User: The target is a sigma-70 family RNA polymerase sigma factor from a Dehalococcoidia bacterium.
Target sequence: MTLQSTAAGHVVQLRGQTLVERARKMDPGAWEEIFAANHDAIYRYLLRRLGNRDVAEDVAADVFLNAVRGIERFRYQGIALRAWLYGIAHHLAVDHVRREVRRANSSGTLPGPTEAGGFADQVADRAEVVHALQYLTDEQQHVIVLRFFEGLSVAEVARVTQRREGAVKALQHRALRRMRSILTDGRANHG
Starting binder, 82 residues: MDEFLDSLFSGLSEEEREEQKKMWRELFKRLAEYLASGEEEEADALYALMRERARSSALSPEVYYQMAVFFLLFWILFEEEE

In silico complex, binder last:
């Protein structure tokens, strides 16, 4: 699917297609532009999903390596490029967590949600929010981070996640209810 | 809210800060009304406008993070328990 089939009145979209076409030709300047425009968003996304700065940096690098390898299959344009990058980031975050669970099971030790040692921010409520995120399913975390930390609309999240808007809203509602339960029960627990 | 709004606009003159705080209080009041009444499409549209306005304000990464947390907690507050 290419936006070139709707060329009339869509000059801005053609400019975005030019960057993607350059990237497909492996133009280093195109990839520098893509990295510069998207790295901070991808890093922030991964920091919220993984809770560790060093891990988020490593996985962010992997996102862009995977993007280079997969650019020939990419069909989205403009806004869709970052949406596609978020999809890669989500996949790698899920894989990272699964590998950590397997490694911990092999050693007889499972890393708990309490290993939040990568928090170097000065706001205590950030730690509480990130902690609550860890109790959500992978797909719920994806939606919450995109909606609230990256500021995407329901429609944009629907495009990133390849779900209908109704499904995105349903995931969001379940995630918010779970987070509310965690944040209110956390106040009552173990005082 | 005032602590959040003070943080959001700390780089402005006192007069500009007060104008921005008044506007943002009204926007958050309106958002709360939409969320409380279950008008999700209206709430999402207002949220998008508020995020775009905040983005155009050239906020520091720390302030962007505080804003993101505040919006998330705001939505959690209006989520119904069942």
């Amino acid at each position: 699917m290419t936006l070139q089939s709707t060329a009339a009145g869509h000059v801005v979209q053609l400019r975005g297609q030019t960057l993607v076409e350059r990237a497909r030709k492996m133009d280093p300047g195109a990839w520098e532009e893509i990295f510069a425009a998207n790295h901070d968003a991808i890093y922030r996304y991964l920091l919220r999903r993984l809770g560790n700065r060093d891990v988020a940096e490593d996985v962010a690098a992997d996102v862009f390596l995977n993007a280079v390898r997969g650019i020939e299959r990419f069909r989205y344009q403009g806004i869709a490029l970052r949406a596609w990058l978020y999809g890669i980031a989500h996949h790698l975050a899920v894989d990272h967590v699964r590998r950590e669970v397997r490694r911990a099971n092999s050693s007889g030790t499972l890393p708990g949600p309490t290993e939040a040692g990568g928090f170097a921010d000065q706001v205590a409520d950030r730690a509480e929010v990130v902690h609550a995120l860890q109790y959500l399913t992978d797909e719920q975390q994806h939606v919450i981070v995109l909606r609230f930390f990256e500021g995407l609309s329901v429609a944009e999240v629907a495009r990133v996640t390849q779900r209908r808007e109704g499904a995105v809203k349903a995931l969001q509602h379940r995630a918010l209810r779970r987070m509310r339960s965690i944040l209110t029960d956390g106040r009552a627990n173990h005082g | 809210m005032d602590e959040f709004l003070d943080s959001l606009f700390s780089g402005l003159s006192e007069e500009e800060r007060e104008e921005q705080k008044k506007m943002w209080r009204e926007l958050f009041k309106r958002l709360a009304e939409y969320l409380a009444s279950g008008e999700e499409e209206e709430a999402d549209a207002l949220y998008a406008l508020m995020r775009e306005r905040a983005r155009s304000s050239a906020l520091s990464p720390e302030v962007y993070y505080q804003m993101a947390v505040f919006f998330l907690l705001f939505w959690i507050l209006f989520e119904e328990e069942e």
Nothing here is measured in a lab: the structures are computed, and each effect is called from a structure prediction model's own scoring of the interface. Take D44M + Y47F + Q66A first. On the binder's helix 3, D44 forms a salt bridge with the target's R147, and Y47's side chain hydrogen-bonds to R147's backbone while packing on R147 and F148. Q66, on helix 4, only grazes the target's V123. What happens?

Expert: Predicted affinity is much lower, so the starting design remains the best design so far. M44 rests on the target's R147 and F148, F47 has only a slight touch of F148, and A66 grazes R126. A likely factor is that methionine has no charge to pair with R147, though the three mutations aren't separated.

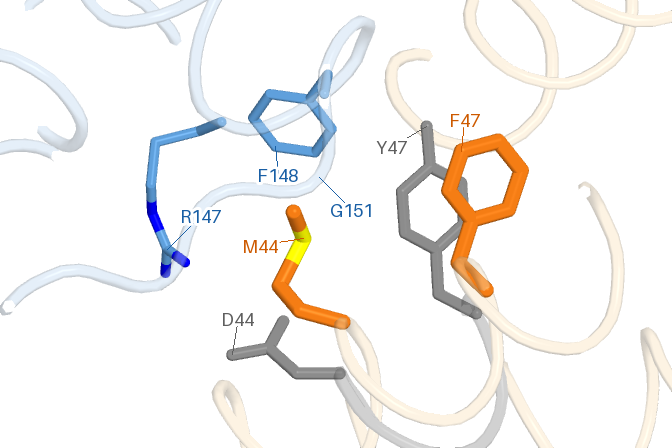
D44M and Y47F near the target's R147, F148 and G151, with the old side chains in gray, the new ones in orange and the target's residues in blue. These views use one predicted model apiece and draw its polar contacts as dashes; the text follows the consensus of the predictions, so the two can differ.

User: On that same starting design, try Y47N + R51N + I76E. R51, also on helix 3, has a side-chain hydrogen bond to the backbone of the target's F148 and packs on G151. I76, on helix 4, packs on the target's M179 and R180.

Expert: The variant scores far below the best design so far, which stays unchanged. The model gives no trustworthy pose, so the new contacts can't be read. One plausible problem is glutamate's charge facing the greasy M179, but the trial doesn't isolate I76E.

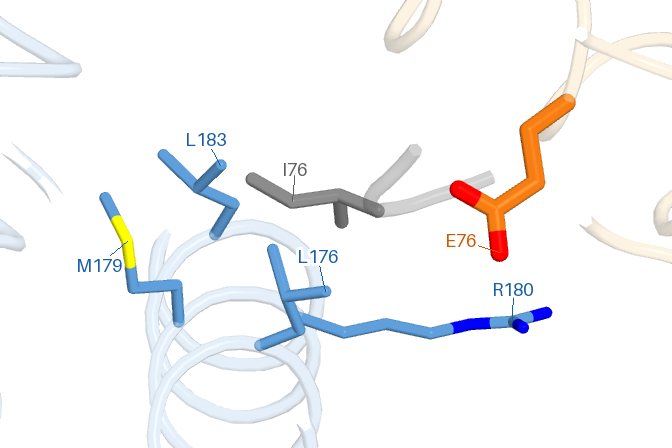
I76E laid onto the earlier design's pose, near the target's L176, M179, R180 and L183.

User: What about Y47R + Y65D + I76E? Y65 sits on helix 4, against the target's R48, R126 and F149.

Expert: Again a large predicted loss, and again no reliable pose, so nothing is carried forward. Aspartate might seem to suit two arginines, but it gives up the aromatic ring that covers F149, which may cost more. The other two mutations could share the blame.

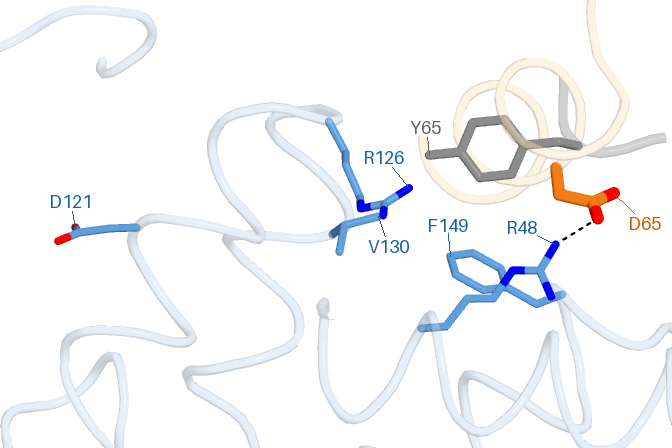
Y65D near the target's R48, D121, R126, V130 and F149.

User: Next, E62G + F71L + L72W, all on helix 4. E62 and F71 only brush the target's V123 and F148. L72 is buried deeper, touching V129, I144, F148, F149 and M179.

Expert: The variant is predicted to bind far worse, and the starting design still leads. No dependable pose comes out. Tryptophan is probably too bulky for a spot already bordered by five target residues, although L72W isn't tested alone.

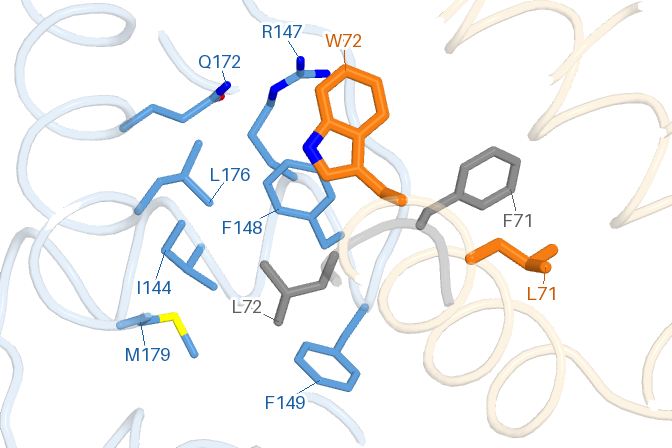
L72W and F71L laid onto the earlier design's pose, near the target's I144, R147, F148, F149, Q172, L176 and M179.

User: And Y47W + I76R + E81L? E81, in the loop after helix 4, forms a salt bridge with the target's R180.

Expert: The modelled interaction gets much weaker, so this one is set aside too. The binder shifts on the target: W47 packs on F148, R76 reaches R180, L183 and T184, and L81 has no steady contact. The charges offer a likely reason, since the trio adds a positive side chain beside R180 and removes a negative one.

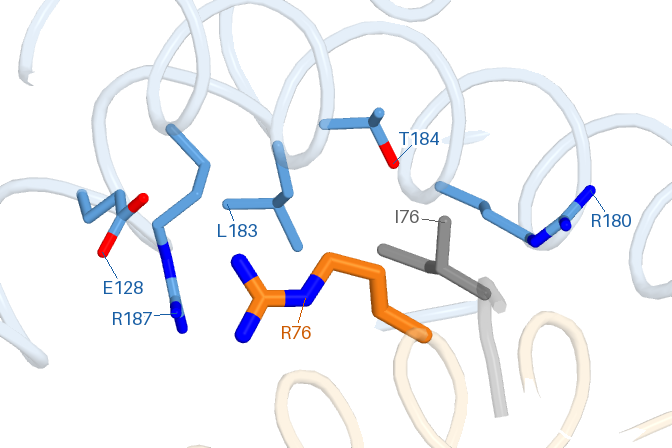
I76R near the target's E128, R180, L183, T184 and R187.

User: Now R51Q + W75F + E79I, still on the starting design. W75, on helix 4, packs on the target's F148 and L176. E79, in the loop, hydrogen-bonds to H173 through its side chain and to R180 through its backbone.

Expert: There is essentially no predicted change, and the mutations aren't kept. Q51 still packs on G151 but loses the hydrogen bond to F148's backbone. F75 holds both of W75's contacts, probably because it is also a large aromatic. I79 packs on H173 and L176 and keeps the backbone bond to R180.

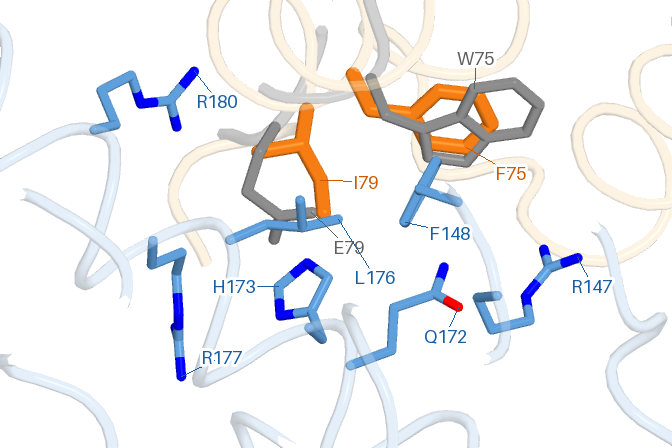
E79I and W75F near the target's R147, F148, Q172, H173, L176, R177 and R180.

User: Try Y47H + A68Q + E79M on the starting design. A68, on helix 4, packs on the target's F149; Y47 and E79 have the contacts already described.

Expert: This variant scores above the starting design and becomes the best design so far, with all three mutations carried forward. M79 packs on the target's H173, L176 and R177 and keeps its backbone bond to R180. Q68 still packs on F149 and adds a side-chain hydrogen bond to its backbone. H47 keeps F148 but not the bond to R147's backbone. The added contacts at 68 and 79 may explain the gain, but the trial can't divide the credit.

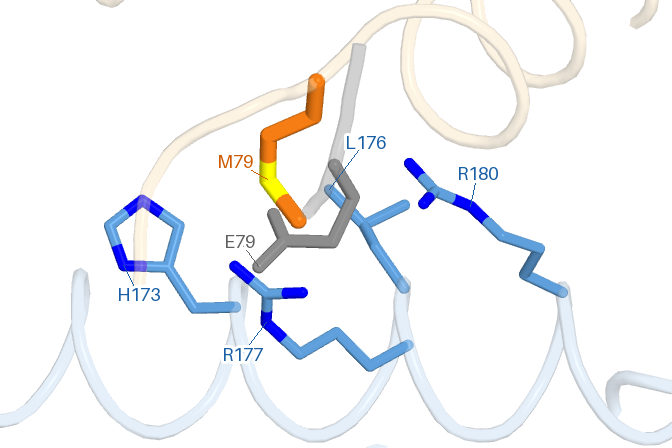
E79M near the target's H173, L176, R177 and R180.

User: On that new best, consider D44E + H47Y + E81D. D44 pairs with the target's R147, H47 packs on F148, and E81 now has no steady contact.

Expert: Predicted affinity is about the same, so the best design so far keeps D44, H47 and E81. E44 preserves the salt bridge with R147, as expected when one acid replaces another. Y47 regains the hydrogen bond to R147's backbone, and D81 pairs with R180, while the binder's E40 loses a hydrogen bond to H173.

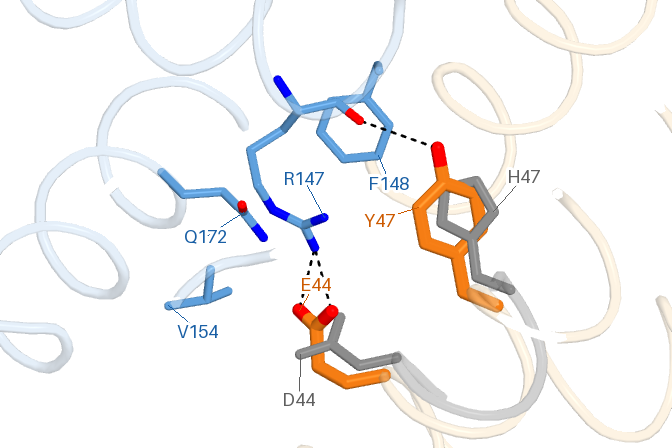
D44E and H47Y near the target's R147, F148, V154 and Q172.

User: What does R51L + Q68A + W75K do? In this design R51's side chain hydrogen-bonds to the backbone of the target's R147 and packs on G151. Q68 bonds to F149's backbone and packs on F149, and W75 covers F148 and L176.

Expert: A large predicted loss; none of it is kept. L51 packs on F148 and G151, and A68 on F149, but both side-chain hydrogen bonds are gone. K75 still touches F148 and L176, yet a charged, non-aromatic chain is likely a poor partner for them. The three effects remain entangled.

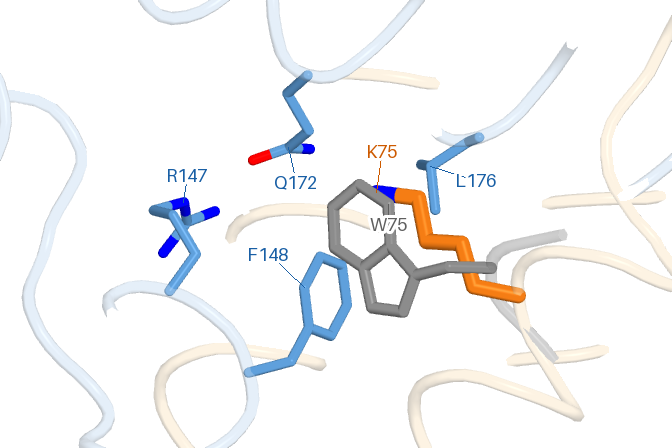
W75K near the target's R147, F148, Q172 and L176.

User: Then L5F + Q68K + M79E. L5 is on helix 1, with no steady target contact. Q68 and M79 have the contacts gained earlier.

Expert: The variant is predicted to bind far worse, and the best design so far stands. The contacts don't explain why. F5 still touches nothing steadily, K68 keeps Q68's interactions, and E79 keeps M79's while adding a hydrogen bond to the target's H173.

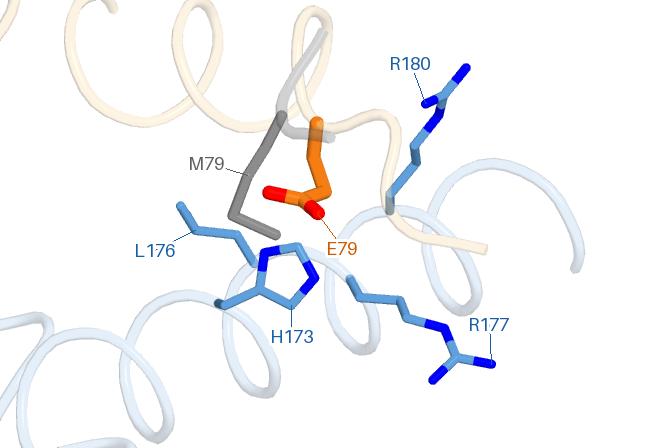
M79E near the target's H173, L176, R177 and R180.

User: How about Q68R + E80D + E82D? E80 and E82 are in the loop; the first has no steady contact, and the second grazes the target's H173.

Expert: Predicted binding is worse, though not drastically, and the mutations are dropped. R68 packs on F149 but bonds to F148's backbone instead of F149's. D80 only brushes R177 and R180, and D82 has no steady contact. Arginine's extra size may disturb its surroundings: R51 loses its packing on G151, and L72 its packing on I144.

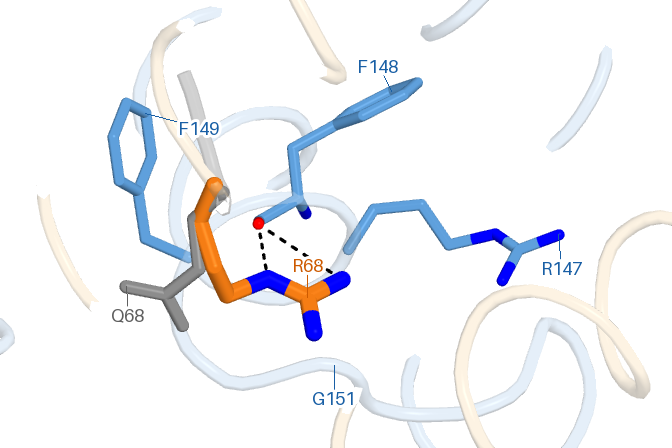
Q68R near the target's R147, F148, F149 and G151.

User: Now R51N + Y65Q + I76Q. Y65 still packs on the target's R48, R126 and F149. I76 packs on M179, R180 and L183, with a backbone hydrogen bond to R180.

Expert: The score falls far below the best design so far, which is unchanged. With no trustworthy pose, the new contacts are unknown. Glutamine is polar and has no ring, so it probably replaces neither Y65 nor I76 well, but R51N may contribute too.

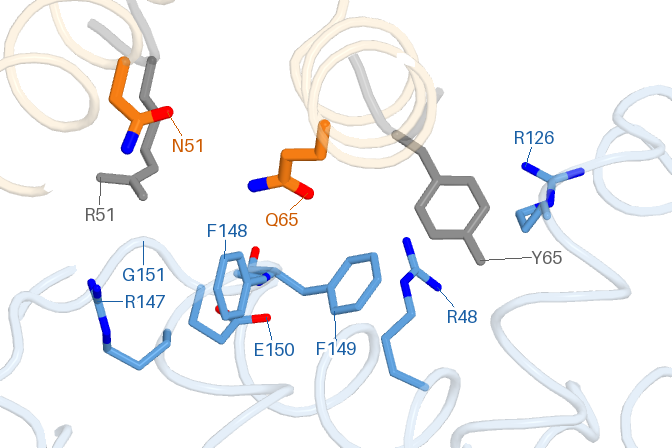
Y65Q and R51N laid onto the earlier design's pose, near the target's R48, R126, R147, F148, F149, E150 and G151.

User: Try L73R + F78H + E82Q. L73, on helix 4, packs on the target's V129. F78, near the helix's end, grazes R180, and E82 grazes H173.

Expert: The modelled interaction gets stronger, so this becomes the best design so far and carries all three mutations forward. R73 keeps V129 and adds a salt bridge with the target's D125. H78 has no steady contact, and Q82 only grazes R177. The new charge pair is the likeliest source of the gain, though L73R isn't tested alone.

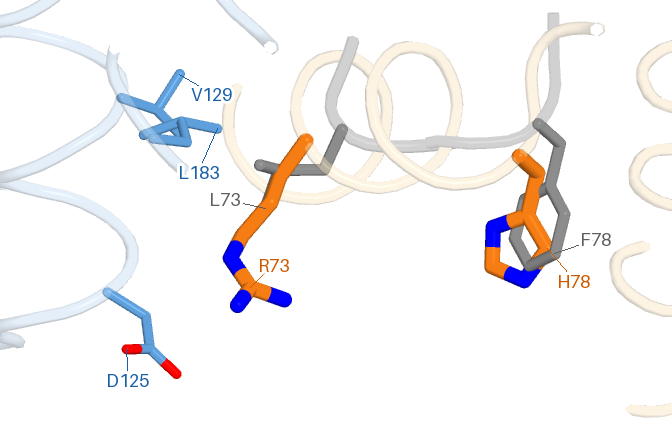
L73R and F78H near the target's D125, V129 and L183.

User: On this updated design, what of R51Y + R73Y + W75F? R51 now bonds to the backbones of the target's R147 and F148 and packs on F148 and G151. R73 pairs with D125, and W75 packs on F148 and L176.

Expert: It is predicted to bind worse, so R51, R73 and W75 stay. Y51 retains only G151, Y73 packs on R126 and V129, and F75 holds both of W75's contacts. Tyrosine can't form R73's salt bridge with D125, a probable part of the loss alongside whatever R51Y costs.

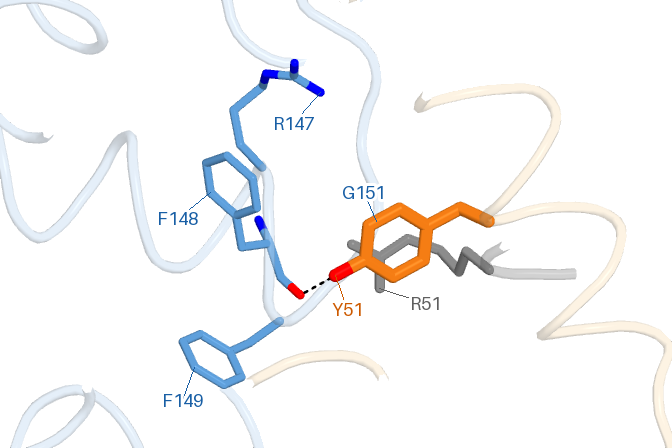
R51Y near the target's R147, F148, F149 and G151.

User: Consider Y65S + Q68S + V69L. Y65 packs on the target's R48 and F149, Q68 bonds to F149's backbone and packs on F149, and V69, also on helix 4, packs on R126, V129 and F149.

Expert: Predicted affinity drops sharply, and the best design so far holds. S65 hydrogen-bonds to R48, S68 bonds to F148's backbone while packing on F149, and L69 keeps all of V69's contacts. Serine is probably too small to replace Y65's ring, though the trial doesn't prove that this mutation dominates.

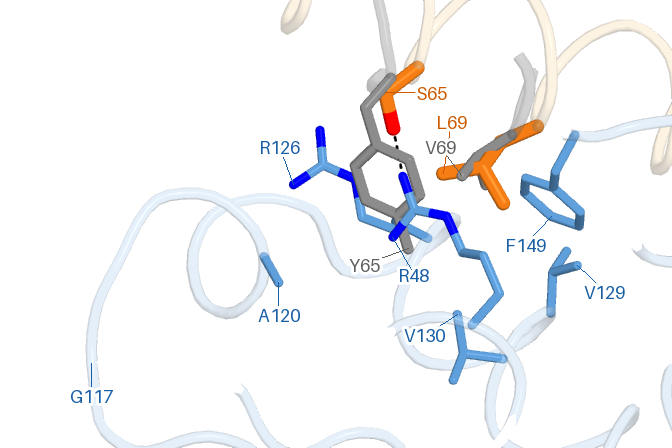
V69L and Y65S near the target's R48, G117, A120, R126, V129, V130 and F149.

User: And L72N + L77F + E80F? L72 packs on the target's V129, I144, F148 and F149. L77, on helix 4, grazes R180, and E80 now has a backbone hydrogen bond to R180.

Expert: Another large predicted loss, and nothing is adopted. N72 loses I144, F77 packs on R180 and L183, and F80 merely brushes H173. The backbone bonds from positions 79 and 80 to R180 both disappear. Polar asparagine is likely a poor fit among those greasy residues, but the other mutations may matter as well.

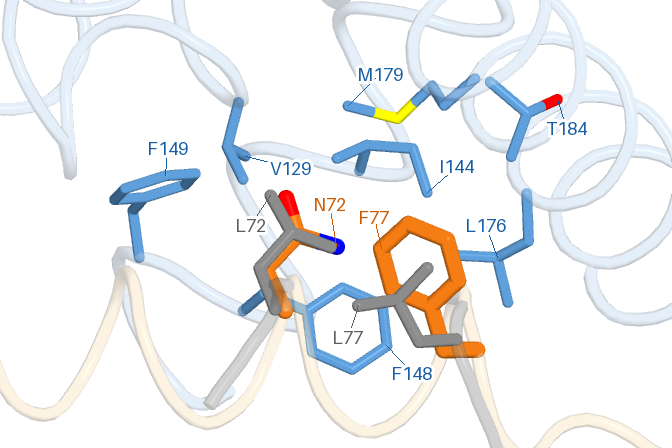
L72N and L77F near the target's V129, I144, F148, F149, L176, M179 and T184.

User: Which design leads overall, and what does this target want from a binder?

Expert: The overall best is the starting design with Y47H + A68Q + L73R + F78H + E79M + E82Q, which is predicted to bind better than the start.
Best design: MDEFLDSLFSGLSEEEREEQKKMWRELFKRLAEYLASGEEEEADALHALMRERARSSALSPEVYYQMQVFFLRFWILHMEEQ

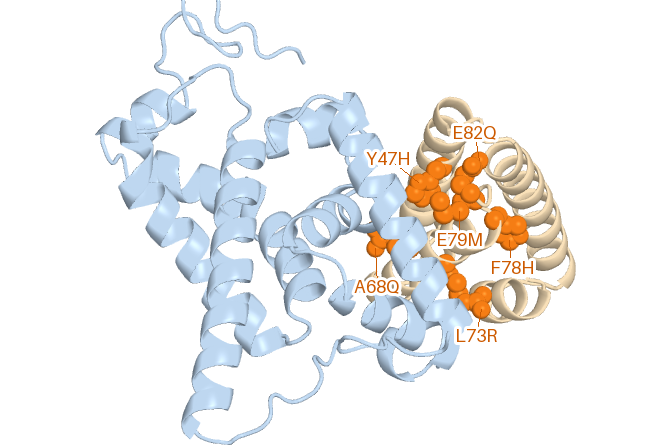
The whole complex, with the target in pale blue, the binder in pale orange, and the side chains that differ from the start as orange spheres.

Helix 4 carries most of the modelled interface. The predictions favor greasy side chains at L72 and I76, and a ring at Y65. Every polar or charged replacement tried at these three positions falls in a variant with a large predicted loss, as does the oversized L72W, always alongside other mutations. Position 75 seems to want an aromatic: W75F appears in a variant with no change, W75K in a much worse one. V69 packs well, and its only replacement, leucine, is not isolated.

Charge matters at the edges. An acid at 44 suits the target's R147, and aspartate and glutamate score alike there. Arginine at 73 suits D125. At 81, an acid can pair with R180.

Other positions call for more caution. R51 is best kept: asparagine, leucine and tyrosine all sit in losing variants, though R51Q sits in a neutral one. Histidine and tyrosine both serve at 47. Glutamine at 68 and methionine at 79 arrive together in a better design, but contacts alone don't explain every loss there. Above all, the predictions advise against putting polar or charged groups into the greasy center of helix 4, or positive charge beside R180.